# Editing a nanobody against a Bacillaceae tyrosine-protein phosphatase

The starting design is a nanobody (VHH) that lays all three CDR loops and part of its framework across a tyrosine-protein phosphatase from Bacillaceae. Every structure and every effect on binding described here is computed rather than measured. Residues are numbered sequentially along each chain, not by an antibody scheme.

Target: MIDLHSHILPGIDDGAGTIQDSIEMARAAQVNGIHTVVATPHHKNGAWDNSGQDIPHLVDYVNESLKSARIDVKVLPGQENRINGELVNDLKKGISIGLNHSRYVFVEFSSAQVPRYAKQLLFELQVEGYVPVIVHPERTKAFREEPDLLHEFVKNGALTQVTAHCFTGKVHKSIKQFAEDMVIHNLTHVVSTDAHNIDMRPFDLRESYDYIDHQLGSECVDTFLENAERIIENRDPLLDEPLKIKNKKKFLGLF

Starting design: QVQLVESGGGLVQAGGSLRLSCAASGSIKLILNMGWYRQAPGKQREVVATSGLSGSTTYADSVKGRFTISRDNDKNTVDLQMNNLKPEDTADYYCRANIIDIRDGAGAYWGQGTQVTVSS

Co-folded model of the target and the binder:
């Protein structure tokens, strides 16, 4: 398996603190059946700025350490970009990077809202030859309240990544239900762990695929496996027609 | 041991300028990211400006056009020139670097901080 979303690099964000933490995380990924992990440290989220020019150096260091520890996991460079007005220019300068230097760019929204400039920014990314991948949209309240906004982004060429944790039962019911609705409505294209450690936020990709296979459909798992590979190889993803999630009443104050 | 030492903080009137300096010393194999972070009373620590190994720079939106980061890889220093200071720039300022230490490997290192107070 390939995990496109992790915080495995030592000391650069709220994930691994030390190289030993990175080694323990990679060992846990291997036990989970993950042979390839993309390192996606936080960038421009107010707490951390991690340039795409620095990330490959730290990825090389981690891979050398994993080889010395006899861990059969490969780490690839990537980045988790908080949405910002500089993103297109930063990609041109190499300050921001796509997954494994591909055209696929992780874009994170805040937990509360989608900024007004988001639609134009994601369009501009695509004009420049990039493909925006909205990470964990299930964590953004604005998407849960207005699913048609997420449908519009996907209809207009964005991909999404849903967090594996939604399917292992470690999240609020409303977030889990929205993640399941995204899967069955063709509003998600990959599942990834967003792993930060071996305890509270681990590599649980296998368990999430087992859940999806039994509860939502085995064809979904086949698509997610294939798309993870296609993305790191800079190939076109498998896409189905996105469907609208039916709105529930919102003004009763009971969400 | 790797150490980061800040200097240049103090009291300044609004519209004034200060220059912060940070020097990294010790068992350093490679310095990747160097930068400045700040923490105002009752707020979380936030990134102010960073400089990557190849000289790329990033700035918080609140400081763009007023602050300039510069790095000297020969001296292992990073400086923050702060112009047109505002009362909201009042904070403890911390130097941070991501360093590959000869002994301890890759990790983040923090200075002890320097206080900047901007009076109105």

The nanobody's CDR1 sets Leu32 against a target helix bearing Asp54, His57 and Leu58. Its CDR2 lines up Leu53, Ser54, Ser56 and Thr58 along that helix and the loop before it, while framework Val47 forms a backbone hydrogen bond with target Gly46. CDR3 covers the target's Pro10–Ile12 loop and Tyr61.

Each mutant is compared with the working design, the best so far, and its edits carry forward only if it ranks higher.

## N33D and N98G

N33D with N98G is predicted to weaken binding sharply. Binder Asn33 hydrogen-bonds to the backbone of target Asp49, and binder Asn98 rests against target Ile12. The mutant has no reliable pose, so its contacts are unknown. Aspartate puts a negative charge near an acidic residue and glycine may loosen CDR3; either could contribute.

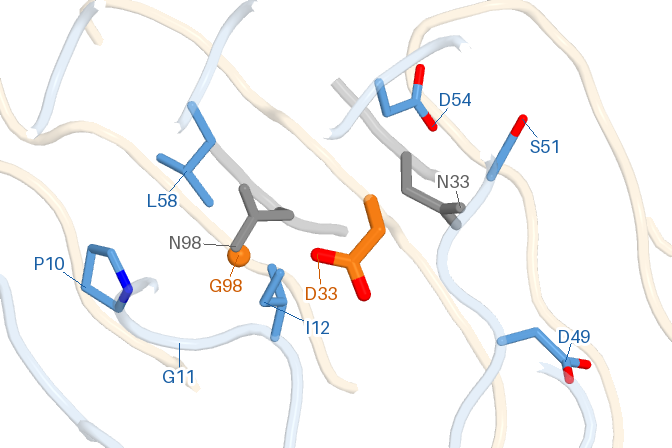
N33D and N98G near target Ile12, Asp49 and Asp54, with old side chains in gray, new ones in orange and target residues in blue. These views use one predicted model apiece and draw its polar contacts as dashes; the discussion ignores those that don't recur across predictions.

## S56T and R96I

Combining S56T and R96I brings a large predicted weakening of binding. Binder Ser56 hydrogen-bonds to target Ser51 and Gln53, and binder Arg96 to the backbone of target Gly11. The new complex is uncertain, but threonine keeps a hydroxyl whereas isoleucine's side chain cannot hydrogen-bond, making R96I the likelier culprit.

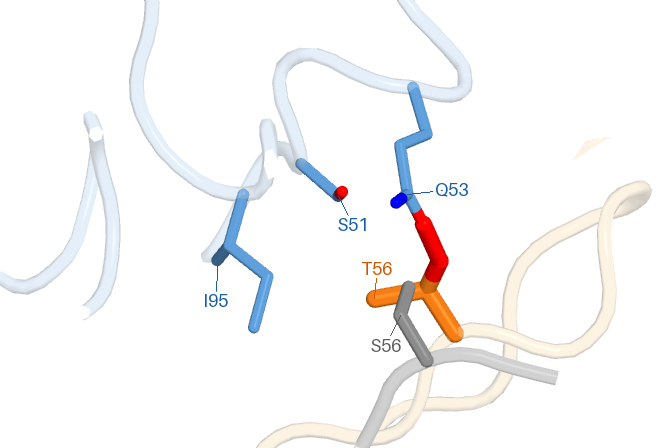
S56T beside target Ser51, Gln53 and Ile95.

## L53E and G105T

L53E plus G105T is expected to weaken binding greatly. Binder Leu53 leans on target His57 and bonds through its backbone to target Asp54, while binder Gly105 grazes target Tyr61. No convincing pose emerges. Glutamate may be repelled by that aspartate, or threonine may restrict the bend of CDR3.

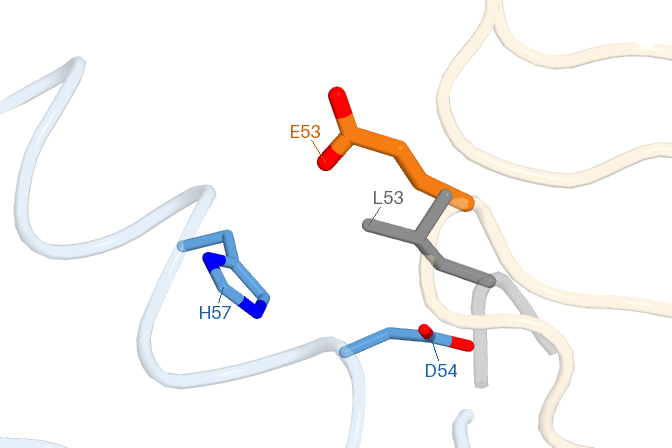
L53E with target Asp54 and His57.

## N33K and T58H

With N33K and T58H, predicted binding is far weaker. Both original residues hydrogen-bond to target Asp49, and binder Thr58 also touches target Lys44. Lysine might seem a good partner for aspartate, but the mutant cannot be placed reliably. Perhaps the larger side chains crowd this loop.

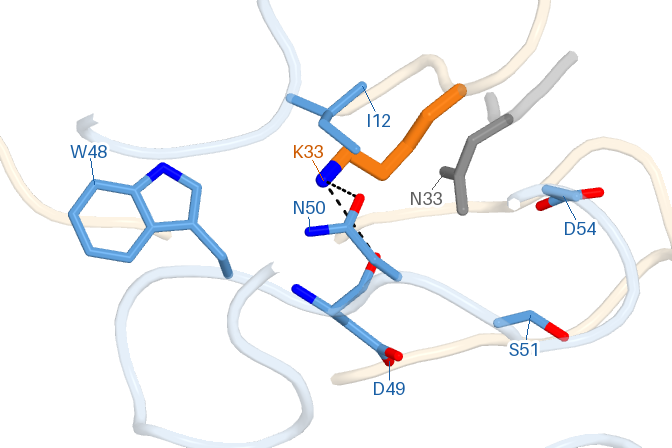
N33K near target Trp48, Asp49, Asn50 and Asp54.

## L32W and T58F

The pair L32W and T58F is predicted to weaken binding substantially. Tryptophan replaces the leucine lying against the target helix, and phenylalanine removes the hydroxyl that bonds to target Asp49. Without a trustworthy pose, excess bulk and the missing hydroxyl both remain possible causes.

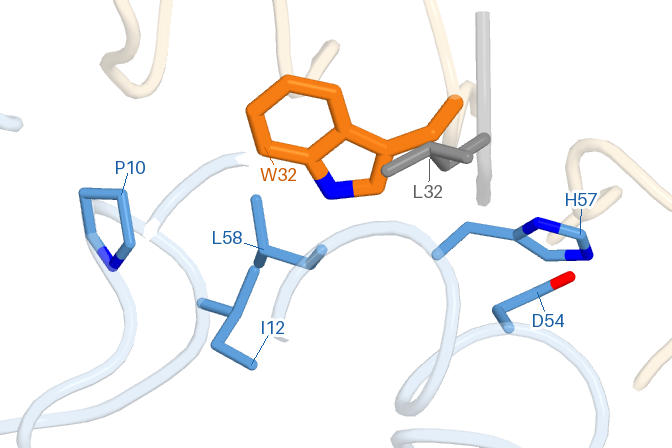
L32W among target Ile12, Asp54, His57 and Leu58.

## L53W and T57L

L53W with T57L weakens predicted binding. Binder Leu53 sits against target His57, whereas binder Thr57 only brushes target Ile95. The mutant's placement is unresolved, though tryptophan may be too large for leucine's spot.

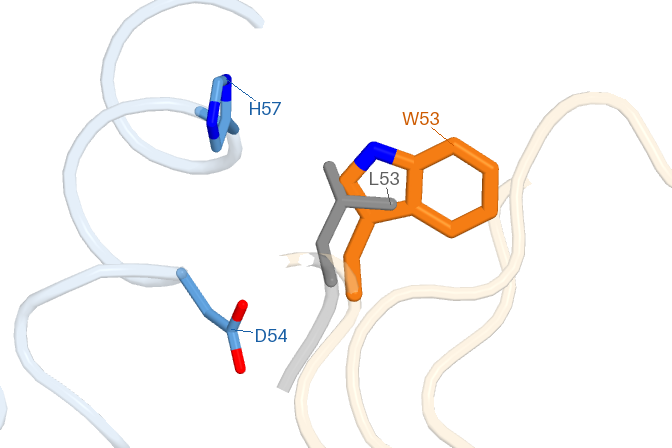
L53W next to target Asp54 and His57.

## N33S and I100M

A steep drop in predicted binding follows N33S and I100M. Serine shortens the binder side chain that reaches target Asp49, and flexible methionine replaces the branched isoleucine against target Tyr61. Both edits look mild, and with no dependable pose the contacts cannot explain the loss.

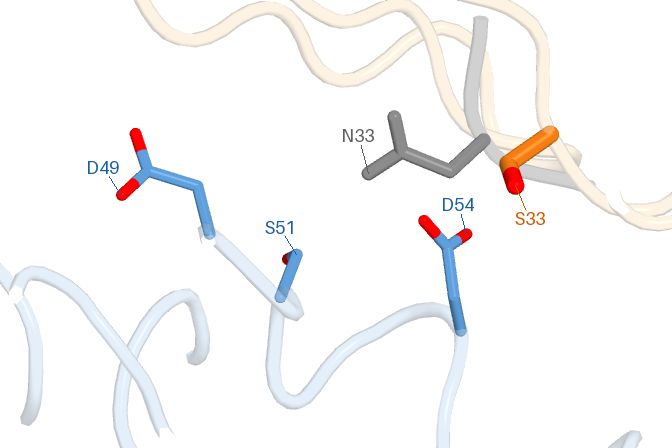
N33S near target Asp49, Ser51 and Asp54.

## S54G and S56E

Together, S54G and S56E are predicted to weaken binding. They remove both binder hydroxyls that bond to target Gln53 and add a negative charge near target Asp54. The pose is uncertain, but the result suggests this patch prefers small, neutral hydrogen-bonding groups.

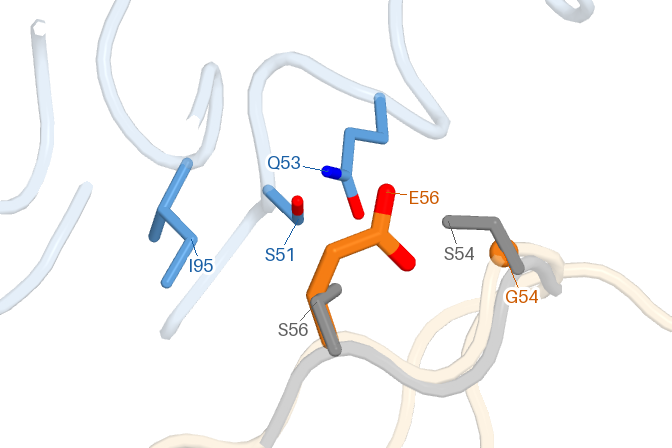
S54G and S56E, laid onto the earlier design's pose, with target Ser51, Gln53 and Ile95.

## S56N and N98M

S56N plus N98M leaves predicted binding much weaker. Both lengthen a binder side chain, one facing target Ser51 and Gln53, the other target Ile12. Crowding is plausible, although there is no firm pose to show it.

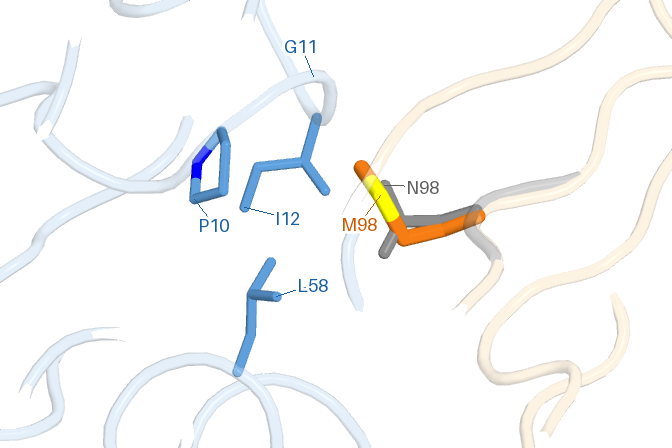
N98M, laid onto the earlier design's pose, near target Pro10, Gly11, Ile12 and Leu58.

## L32F and T58S

L32F with T58S is predicted to strengthen binding greatly. Binder Phe32 keeps leucine's contacts with target His57 and Leu58, though not Asp54, and its flat ring may cover the helix better. Binder Ser58 preserves the hydrogen bond to target Asp49 and now nestles against that residue instead of Lys44.

The neighbors rearrange too. Binder Ser54 and Ser56 gain hydrogen bonds to target Asp54, while Ser56 lets go of target Gln53 and Ile95, and binder Asn33 loses its bond to target Asp49. Both edits enter the working design.

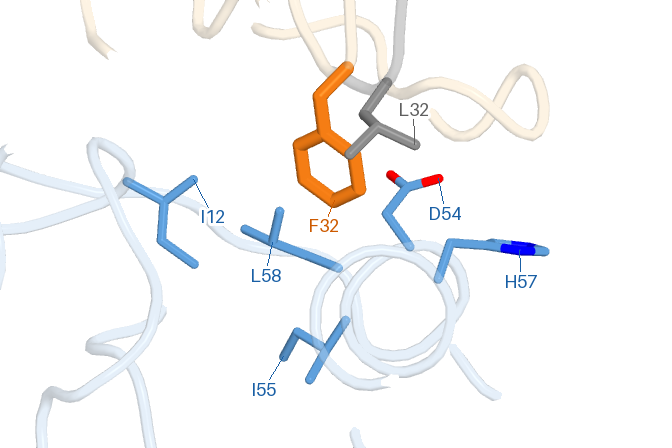
L32F among target Ile12, Asp54, His57 and Leu58.

## S54H and I100F

Adding S54H and I100F is expected to weaken binding severely. Binder Ser54 now holds target Asp54 through both backbone and side chain, and binder Ile100 still meets target Tyr61. No credible pose is found, and either new ring could be too bulky.

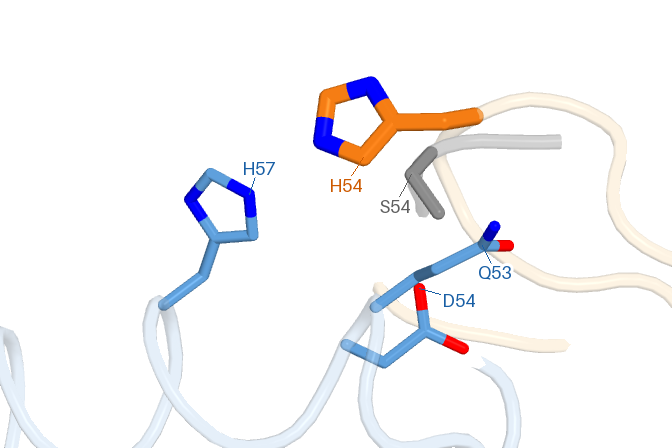
S54H beside target Gln53, Asp54 and His57.

## F32L and L53W

F32L with L53W produces a large fall in predicted binding. The binder's restored Leu32 still touches target His57 and Leu58. Its Trp53 keeps the backbone bond to target Asp54 but loses contact with His57.

Binder Ser54 and Ser56 also lose their bonds to target Asp54. In exchange, binder Asn33 and Ser56 regain bonds to target Asp49 and Gln53, and binder Thr50 meets Asp49. The trade suggests that the grip on target Asp54 matters more, though either edit could have disturbed it.

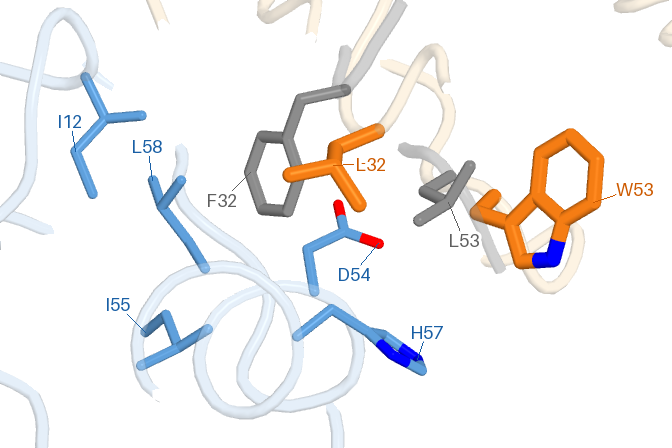
F32L and L53W with target Ile12, Asp54, His57 and Leu58.

## S56T and S58T

S56T and S58T together strengthen predicted binding. Binder Thr56 swaps serine's bond to target Asp54 for one to Gln53, and fits against both Gln53 and Ser51, perhaps helped by its extra methyl. Binder Thr58 holds target Asp49 just as serine does, and framework Tyr37 gains contact with target Trp48.

Both edits are kept, so the working design differs from the start only by L32F and S56T. T58S is therefore not needed for the gain, and the earlier loss with S56T more likely reflects R96I, although the background has changed.

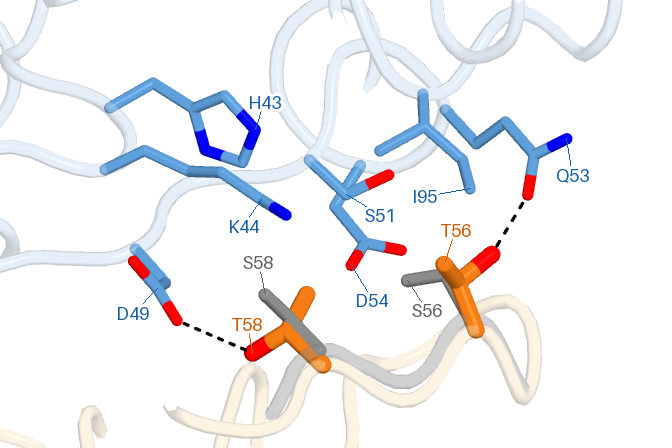
S56T and S58T along target Asp49, Ser51, Gln53 and Asp54.

## N33L and N98A

N33L plus N98A is predicted to weaken binding heavily. Binder Asn98 at this stage bonds to the backbone of target Pro10 and lies against Ile12; alanine merely skims Gly11 and Ile12. Binder Ala106 also loses a backbone bond to target Tyr61. Binder Leu33, like asparagine, only grazes target Asp49 and Asn50, but it also brushes Asp54, bringing a greasy side chain into polar surroundings.

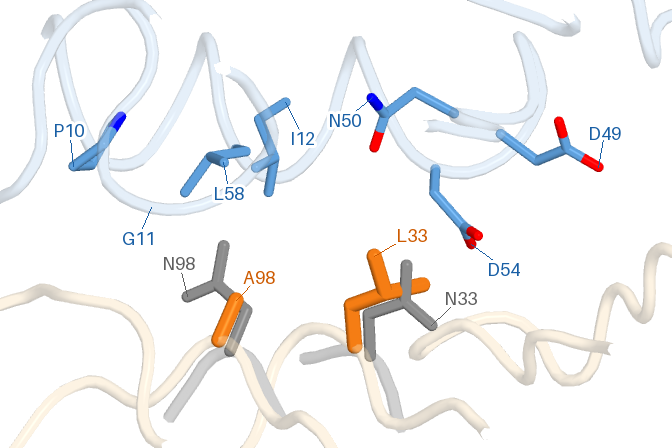
N33L and N98A near target Pro10, Ile12, Asp49 and Asp54.

## T50G and G52L

With T50G and G52L, binding is expected to weaken dramatically. Binder Thr50 and Gly52 make only glancing contact with target Asp49 and Asp54, respectively, and the mutant finds no settled pose. These positions may matter mainly for the shape of CDR2.

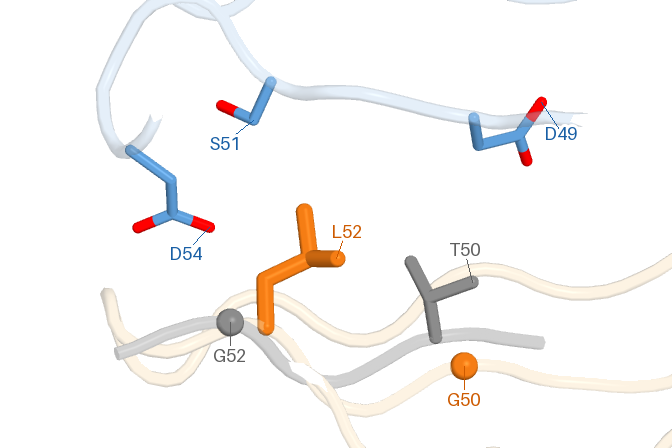
T50G and G52L near target Asp49, Ser51 and Asp54.

## S54R and T58K

S54R with T58K causes a major loss of predicted binding. The original binder hydroxyls bond to target Asp54 and Asp49, so positive charges look attractive here. Yet no reliable complex forms in the model, possibly because long side chains cannot fit where short ones already reach.

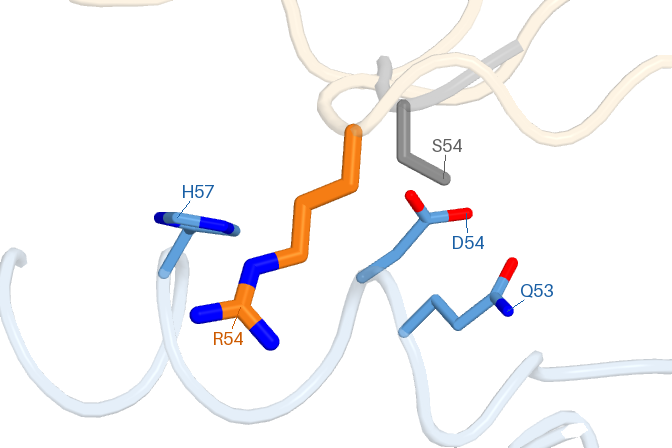
S54R with target Gln53, Asp54 and His57.

## L53F and N98A

L53F with N98A is predicted to strengthen binding. Binder Phe53 keeps both the backbone bond to target Asp54 and the contact with His57, where its ring may fit better than leucine or the larger tryptophan. Binder Ala98 again gives up the bond to target Pro10 and only skims Gly11 and Ile12.

Both edits are kept, though neither is tested alone. Since N98A is tolerated here, N33L probably drives the earlier loss on the same background.

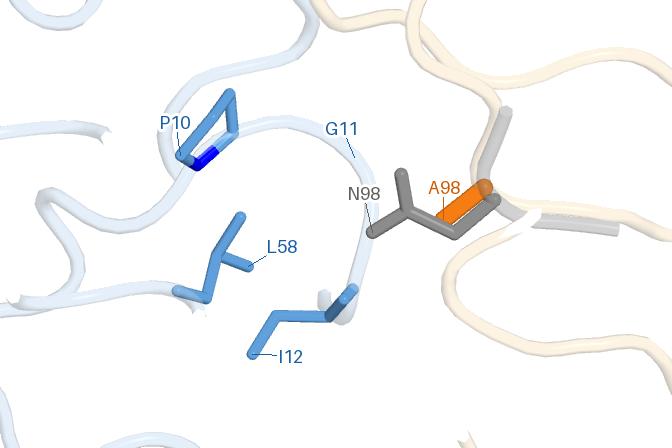
N98A beside target Pro10, Gly11, Ile12 and Leu58.

## What this target wants from a binder

The best design overall carries L32F, L53F, S56T and N98A. It has a confidently modelled interface and is predicted to bind far more strongly than the start.

Final design: QVQLVESGGGLVQAGGSLRLSCAASGSIKLIFNMGWYRQAPGKQREVVATSGFSGTTTYADSVKGRFTISRDNDKNTVDLQMNNLKPEDTADYYCRAAIIDIRDGAGAYWGQGTQVTVSS

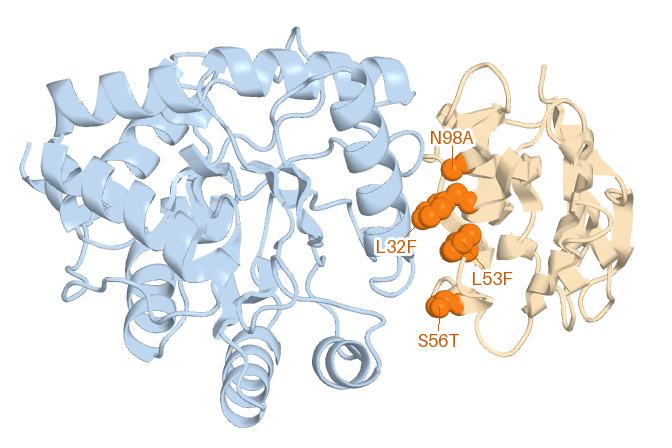
The final complex, with the target in pale blue, the binder in pale orange and side chains that differ from the start as orange spheres.

The predictions favor phenylalanine at binder positions 32 and 53, against the target helix around His57, with Phe32 also reaching target Ile12 and Leu58. Alongside, they favor short hydroxyl side chains: binder Ser54 for target Asp54, Thr56 for target Gln53, and threonine or serine at 58 for target Asp49.

The favored design also keeps binder Val47 and Tyr37 against target Trp48, Arg96 bonded to the backbone of target Gly11, and Ile100 against target Tyr61. Backbone bonds from binder Asp104 and Ala106 reach target Gln20, Ile19 and Tyr61, while binder position 98 can be as small as alanine.

The predictions discourage tryptophan at binder positions 32 and 53, charged or bulky residues at 54, 56 and 58, and replacing binder Asn33. All these edits come in pairs, so each warning is an inference, but the pattern favors compact, neutral hydrogen-bonding groups facing the target's aspartates and medium-sized rings on its helix.